# A minibinder against a bacterial DJ-1 family protein

A methionine sits beside a proline in a surface loop of the target, a DJ-1 family protein from bacteria, with acidic and aromatic side chains nearby. A 68-residue minibinder faces this site with two helices.

Target sequence: MGTVYVFFADGFEEIEAFTSVDVMRRAGLKVEMITVTPDEIVTGAHGVPVLCDKNIVNCDFFDADLIVLPGGMPGAATLGECDDLRKLIVRFAEENKPIAAICAAPMVLGKLGLLKGRKATCYPGFDNFLEGAEYTAAMVEKDGNIITGKGPGAAMEFALAVVELLQGKDKVAELRKAMIV

Starting binder sequence: DPWIEEFPRTIANTKRDVRKTRRRLERLMAAGLKSREQRAAVRTARKFYERAQRILVELKGVYEMYAQ

A model of the two together, with the target as the first chain:
Amino acid sequence: MGTVYVFFADGFEEIEAFTSVDVMRRAGLKVEMITVTPDEIVTGAHGVPVLCDKNIVNCDFFDADLIVLPGGMPGAATLGECDDLRKLIVRFAEENKPIAAICAAPMVLGKLGLLKGRKATCYPGFDNFLEGAEYTAAMVEKDGNIITGKGPGAAMEFALAVVELLQGKDKVAELRKAMIV
Amino acid sequence: DPWIEEFPRTIANTKRDVRKTRRRLERLMAAGLKSREQRAAVRTARKFYERAQRILVELKGVYEMYAQ
């Protein structure tokens, strides 16, 4: 069983990040919370701190099945400026491995040229960063192994789309009943 | 556009990140640059500070463009 990696920088969107971690762990996925900052504690855009599991400099990602980019500002911008994370994202794209990004974070994929010719969504106003994408403004968009989400209101469906991709529709149906969604 | 309405919070968060990274850099420089480990820590802290500064400049420029 591989690992889902969720990346954190100061100013991350608490709803999006915590919903992703919570739902994917309920699904039985191994989820690691990774800081790209010098600190193990990262503070969200609305002041909620979290203790991350590891720093990106201590990861080799040999077991990575999926990476998740939460939104929030400046959180998403900081993720996009992290060289180690950009290299990992490019490697995932080259290997056709799944990448999920929500809210402002799809701009990270767009700036890397990874959304050209793909259906994608993002937080309203960030669509200019999705160069070459078919911007749909959907709550959640899946195109191949790339999943994008619109914003904090889409966080539940975004997380469930990841579970569907990795574990199938039956697991999603089970979770919907258990979580009352 | 809801992004524009959230911009003051985004700027405040970014300014806080600039201050945090600057203070870390200053503390590490004051602790000394004699060892390889100390010099590496300062280089890393400088990269984080400069990254935060670039993000702040970029966000202010984008806001001025859209808020006209």
């Amino acid at each position: 069983m591989g690992t889902v990696y969720v990346f954190f920088a100061d100013g991350f969107e608490e709803i999006e990040a915590f919903t992703s971690v919570d739902v994917m762990r309920r699904a039985g996925l191994k989820v690691e919370m990774i800081t790209v900052t010098p600190d193990e504690i990262v503070t969200g855009a609305h002041g909620v701190p979290v203790l991350c599991d590891k720093n990106i400099v201590n990861c080799d990602f040999f077991d990575a099945d999926l990476i998740v980019l939460p939104g929030g500002m400046p959180g998403a911008a900081t993720l996009g400026e992290c060289d180690d994370l950009r290299k990992l994202i490019v490697r995932f794209a080259e290997e056709n491995k799944p990448i999920a990004a929500i809210c402002a974070a799809p701009m990270v994929l767009g700036k890397l040229g990874l959304l050209k010719g793909r259906k994608a969504t993002c937080y309203p106003g960030f669509d200019n960063f999705l160069e070459g994408a078919e911007y749909t403004a959907a709550m959640v968009e899946k195109d191949g192994n790339i999943i994008t989400g619109k914003g904090p209101g889409a966080a539940m469906e975004f997380a469930l789309a990841v579970v569907e991709l990795l574990q199938g529709k039956d697991k999603v149906a089970e979770l919907r009943k258990a979580m009352i969604v | 556009d809801p992004w524009i309405e959230e911009f003051p919070r985004t700027i405040a968060n970014t300014k806080r990140d600039v201050r945090k990274t600057r203070r870390r850099l200053e503390r590490l420089m004051a602790a000394g640059l004699k060892s390889r480990e100390q010099r590496a820590a300062v280089r890393t802290a400088r990269k984080f500070y400069e990254r935060a500064q670039r993000i702040l400049v970029e966000l202010k420029g984008v806001y001025e463009m859209y808020a006209q």

Every structure here, and every gain, loss or tie in binding, is a computational estimate rather than a measurement. Each variant makes one binder mutation in the baseline, meaning the best design so far.

## Helix 2 near the target's Glu81

Would the p.Ile55Val variant be expected to bind more weakly than the baseline, or more strongly? Probably neither, so the baseline stays. Binder Ile55 rests against target Ala77, Thr78 and Glu81, and valine reaches the same residues. Both side chains are nonpolar and branched at the beta carbon, which may explain why one can stand in for the other.

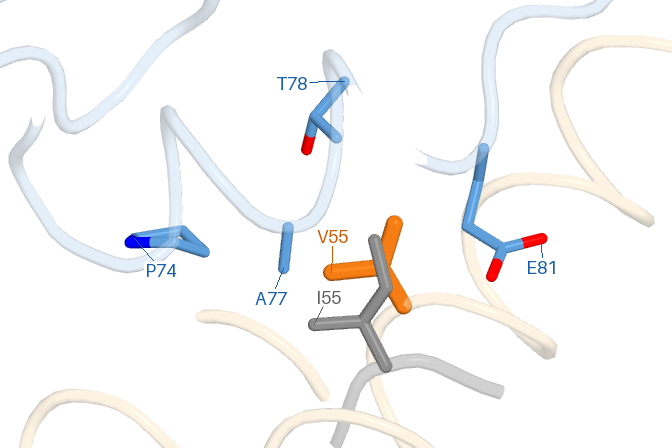
The p.Ile55Val mutation, with the old side chain in gray, the new one in orange, and target Pro74, Ala77, Thr78 and Glu81 in blue. Here and below, any dashes link polar atoms that lie close in one sampled model; the description keeps to bonds found in a majority of the models.

In predicted binding, is p.Glu58Asp an improvement or a regression? Neither; it performs on par and is not kept. Binder Glu58 forms a salt bridge with target Lys111 but also lies near the negative charge of target Glu81. The shorter aspartate loses the bridge and remains near Glu81, while binder Tyr66 loses its hydrogen bond to target Asn128. Neither interaction seems essential here.

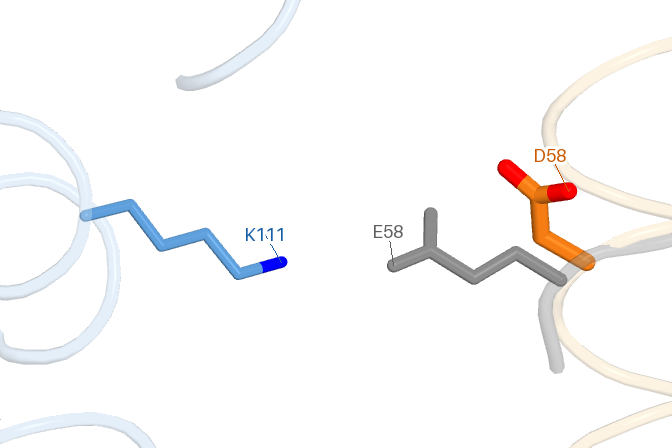
The p.Glu58Asp mutation beside target Lys111.

Relative to the baseline, is p.Arg51Asp modelled as a tighter or a looser binder? Tighter, and it becomes the baseline. Binder Arg51 hydrogen-bonds to the backbone of target Val36 and lies against Thr78 and Glu81. Aspartate touches only Glu81, whose charge it shares, so its own contacts do not explain the gain. The benefit may be indirect, since binder Lys47 now hydrogen-bonds to the backbone of target Glu81.

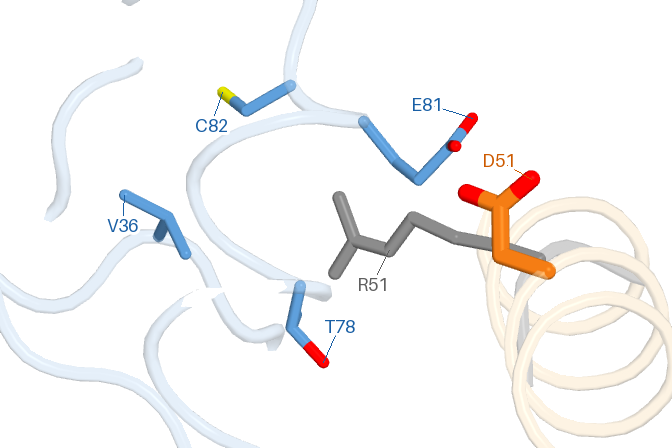
The p.Arg51Asp mutation with target Val36, Thr78, Glu81 and Cys82.

## Helix 1 and the target's loops

Does p.Thr10Met improve or worsen computed binding? It worsens it greatly, and the baseline stands. Binder Thr10 touches target Met73. The longer methionine reaches Pro74 as well, but the binder shifts on the target. Its Asn13 loses a hydrogen bond to the backbone of target Ala45, and its Arg9 leaves target His46. In this baseline, the extra nonpolar contact apparently comes at the cost of unseating helix 1.

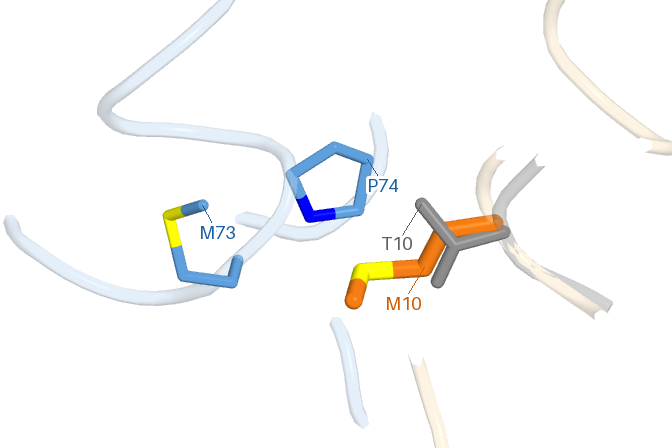
The p.Thr10Met mutation near target Met73 and Pro74, with the old binder overlaid on the new pose.

Is p.Asp17Tyr worth synthesizing if the goal is tighter binding? Likely yes: it is predicted to bind far better and is carried forward. Binder Asp17 puts a negative charge near target Asp10. Tyrosine removes that charge and lies against both Asp10 and Pro74. On helix 2, binder Glu58 pairs with target Lys111 again and, along with binder Val62, meets target Phe129. Relief of repulsion and added packing probably both contribute.

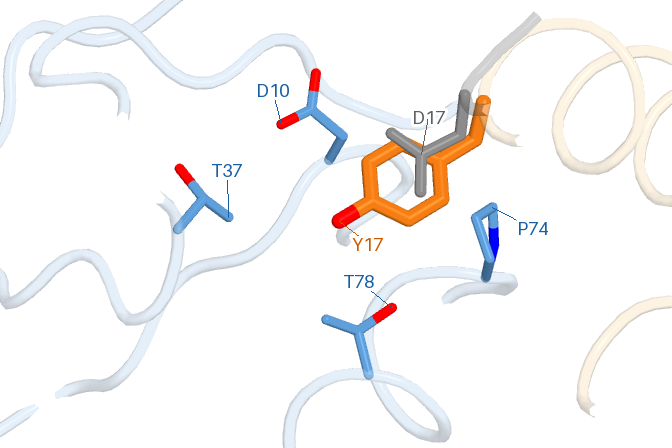
The p.Asp17Tyr mutation among target Asp10, Thr37, Pro74 and Thr78.

## The middle of the interface

Would p.Ile55Met be expected to bind more weakly than the baseline, or more strongly? More weakly, most likely, so isoleucine stays. In this baseline, binder Ile55 sits against target Pro74, Ala77 and Thr78. Methionine gives up Thr78, while binder Tyr17 loses target Pro74 and binder Lys47 loses its hydrogen bond. A longer, unbranched chain may fit this spot poorly enough to disturb its neighbours, even though it is still nonpolar.

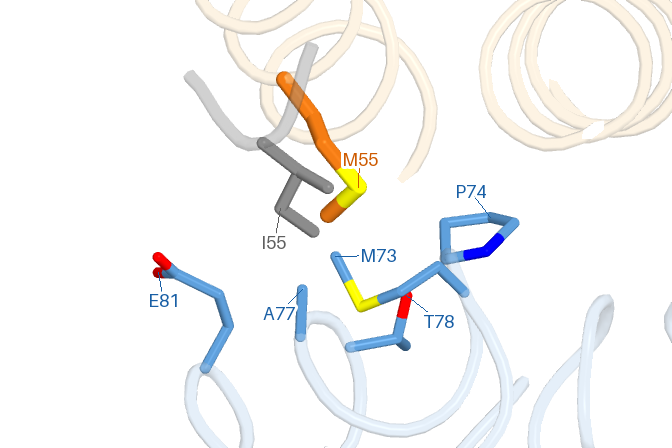
The p.Ile55Met mutation with target Met73, Pro74, Ala77, Thr78 and Glu81.

In terms of predicted binding, is p.Arg54Met an improvement or a regression? A regression, and it is set aside. Binder Arg54, on helix 2, forms a salt bridge with target Glu81. Methionine still touches that glutamate but cannot offset its charge, which may matter with binder Asp51 also close by. Binder Ile55 also parts from target Thr78, and binder Glu58 from target Lys111 and Phe129.

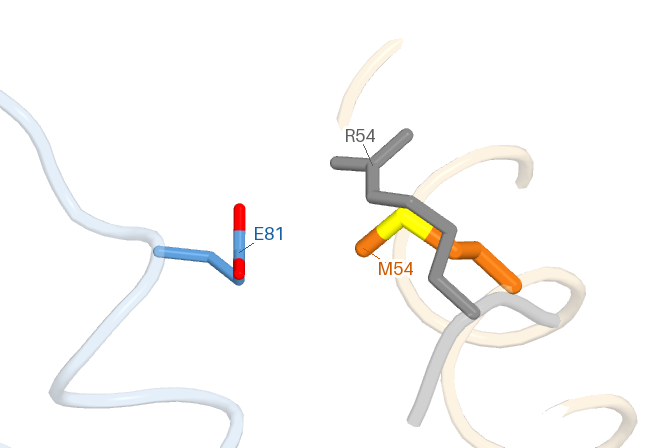
The p.Arg54Met mutation beside target Glu81.

Compared with the baseline, is p.Tyr17Arg predicted to bind more tightly or more loosely? Far more loosely, so tyrosine stays. Arginine forms salt bridges with target Asp10 and Asp39 but lacks the tyrosine's contact with Pro74, and binder Arg24 loses its own bridge to Asp39. Binder Lys20 and Arg24 already serve this acidic patch, so another positive charge may simply compete with them while sacrificing the ring's packing.

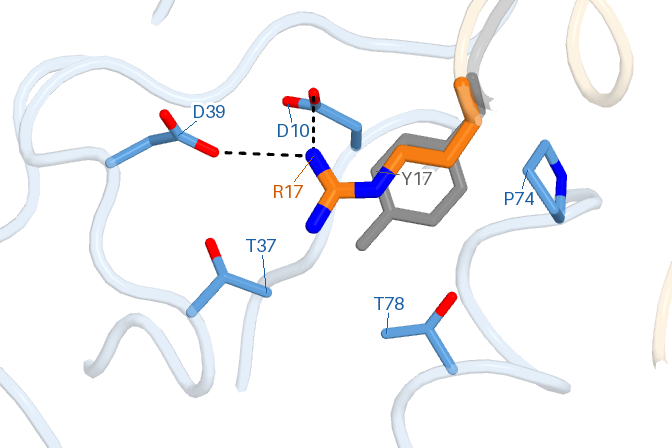
The p.Tyr17Arg mutation among target Asp10, Thr37, Asp39, Pro74 and Thr78.

## Along both binder helices

Does p.Thr10Ile improve or worsen modelled binding? Neither; it looks neutral, and the baseline is unchanged. Isoleucine, like threonine, touches target Met73, and no other contact changes. This suggests that the threonine's hydroxyl group is dispensable, and that a more nonpolar side chain with the same partner adds little.

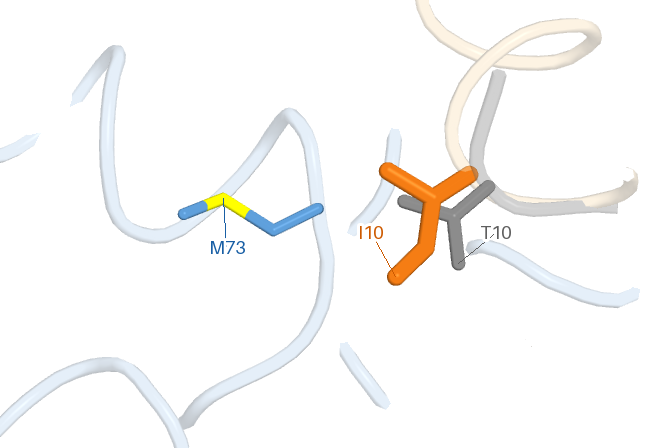
The p.Thr10Ile mutation beside target Met73.

Is p.Gln38Asn worth making for the sake of tighter binding? Probably not; predicted binding is about the same, and glutamine stays. Binder position 38 is on helix 2, and neither side chain keeps a lasting contact with the target. Shortening an amide side chain outside the interface would be expected to matter little.

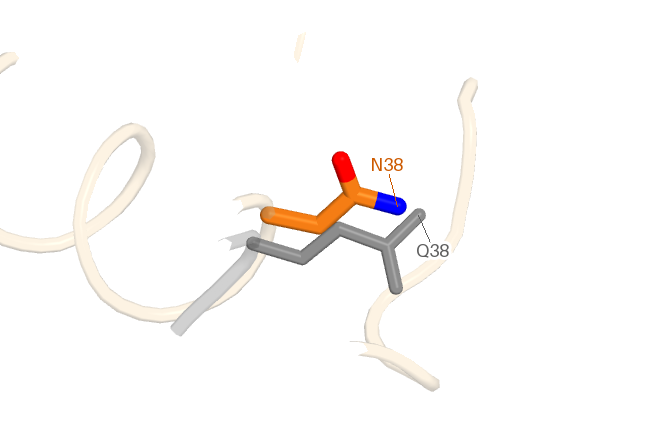
The p.Gln38Asn mutation, with no target residue near enough to be drawn.

Would p.Ile55His be expected to weaken or strengthen binding? Most likely it weakens it by a wide margin, and it is dropped. Where isoleucine meets target Pro74, Ala77 and Thr78, histidine meets only Ala77. Farther along helix 2, binder Glu58 and Val62 lose target Phe129, and the bridge to target Lys111 breaks. A flat, polar ring seems ill suited to a spot that accepts compact aliphatic side chains.

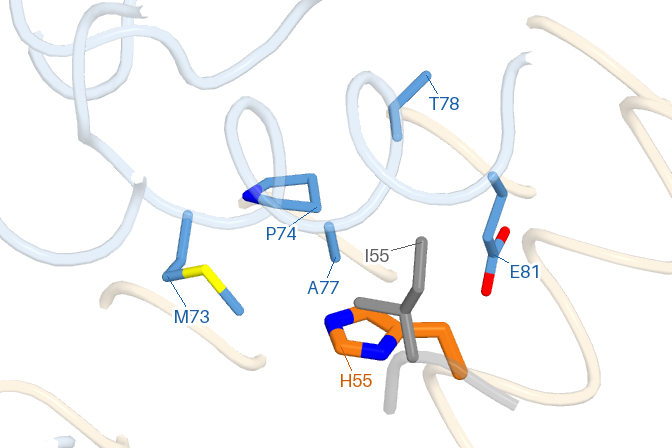
The p.Ile55His mutation with target Met73, Pro74, Ala77, Thr78 and Glu81.

For computed binding, is p.Asn13Asp an improvement or a regression? A large regression, so asparagine stays. Binder Asn13, on helix 1, rests on target Ala45 and hydrogen-bonds to its backbone. With aspartate, the binder cannot be placed reliably, so there are no new contacts to interpret. One plausible reason is that asparagine's amide can donate a hydrogen bond to a backbone carbonyl, whereas the similarly sized, charged aspartate cannot.

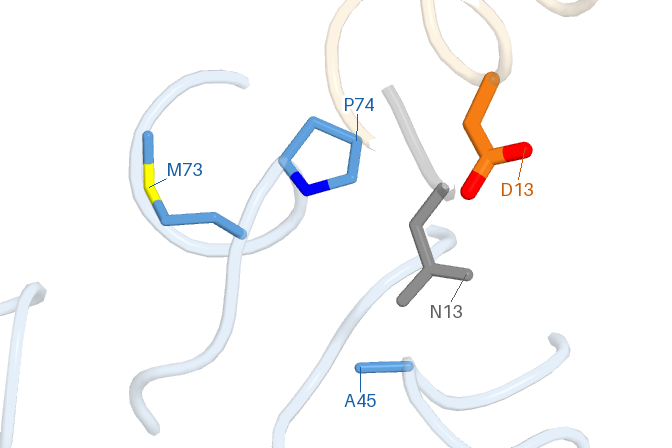
The p.Asn13Asp mutation with target Ala45, Met73 and Pro74.

## From the target's Met73 loop to its Lys111

Relative to the present baseline, is p.Thr10Met modelled as a tighter or a looser binder? Tighter, and it becomes the baseline. Threonine touches only target Met73, whereas methionine also reaches the rings of Tyr123 and Phe126, good partners for a flexible, sulfur-containing chain. Binder Trp3 gives up target Phe126 but gains Pro124 and a backbone hydrogen bond to Tyr123, which binder Glu6 now touches too.

The earlier baseline, in which this mutation fares far worse, differs only in having Asp17 in place of Tyr17. The tyrosine may steady helix 1 so that methionine can settle without displacing it. A mutation's effect can therefore reverse when a nearby position changes.

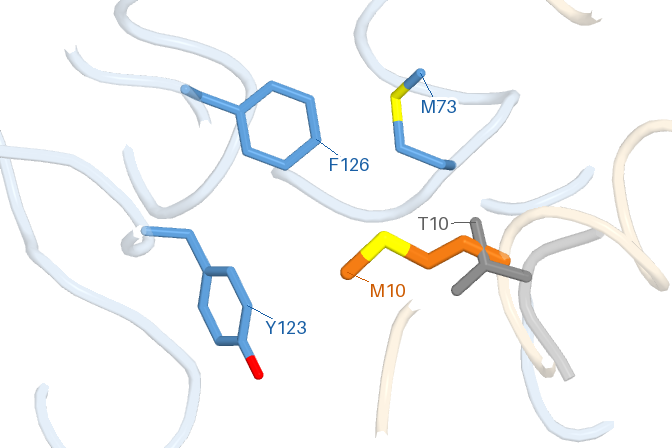
The p.Thr10Met mutation with target Met73, Tyr123 and Phe126.

Does p.Thr14Ser improve or worsen predicted binding? Neither; it looks neutral and is not adopted. Binder Thr14, on helix 1, touches target Pro74, and so does serine, with binder Ile55 now reaching that proline as well. The threonine's methyl group appears to contribute little.

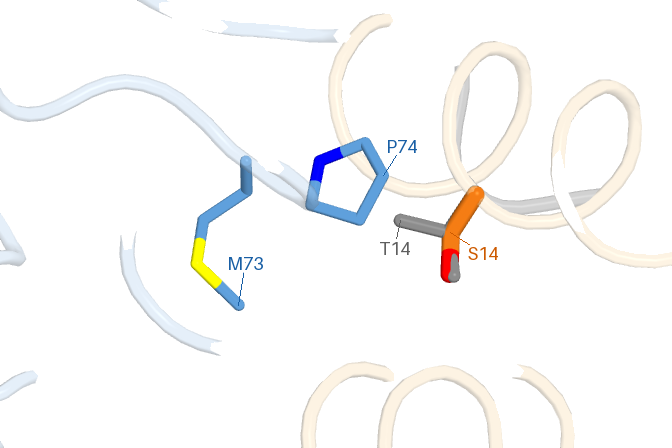
The p.Thr14Ser mutation near target Met73 and Pro74.

Is p.Glu58Asp worth synthesizing on this baseline if the aim is tighter binding? Probably not; computed binding looks unchanged, and glutamate stays. Binder Glu58 pairs with target Lys111 and leans on Phe129, while aspartate holds no lasting contact, and binder Ile55 loses target Thr78. The same losses accompany p.Arg54Met, which suggests that its setback comes mainly from the missing bridge to target Glu81.

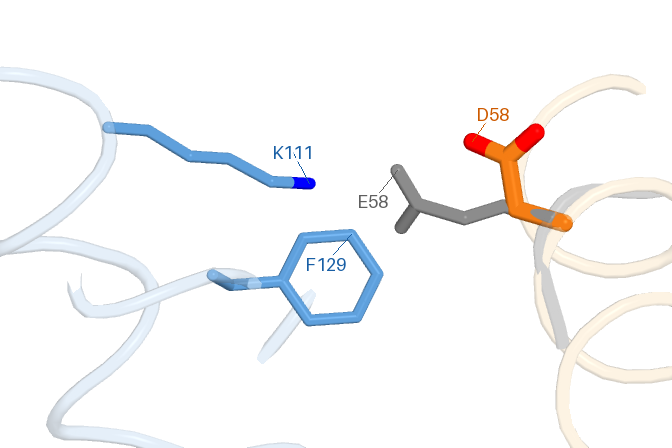
The p.Glu58Asp mutation with target Lys111 and Phe129.

## The whole interface

The best design carries p.Thr10Met, p.Asp17Tyr and p.Arg51Asp. It is predicted to bind far better than the starting binder, and its interface is modelled with confidence.

Final binder sequence: DPWIEEFPRMIANTKRYVRKTRRRLERLMAAGLKSREQRAAVRTARKFYEDAQRILVELKGVYEMYAQ

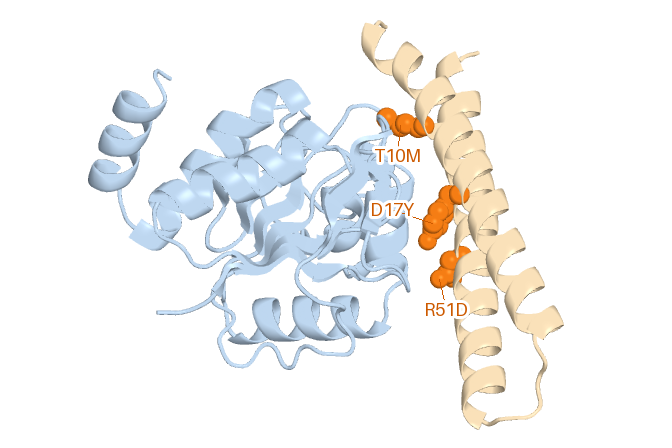
The final complex, with the target in pale blue, the binder in pale orange, and side chains that differ from the start as orange spheres.

On binder helix 1, the predictions favor tyrosine at position 17, against target Asp10 and Pro74, and asparagine at 13, bonded to the backbone of target Ala45. With Tyr17 in place, they favor methionine at 10, reaching target Met73, Tyr123 and Phe126. Binder Lys20 and Arg24 pair with the target's acidic loop residues, though no variant tests them.

On helix 2, they favor a compact, branched, nonpolar side chain at 55, either isoleucine or valine, and arginine at 54 opposite target Glu81. Aspartate outranks arginine at 51, for reasons the contacts leave unclear. Binder positions 14, 38 and 58 tolerate a slightly smaller side chain of the same kind.

The predictions argue against aspartate or arginine at binder position 17, aspartate at 13, methionine at 54, methionine or histidine at 55, and methionine at 10 while Asp17 remains.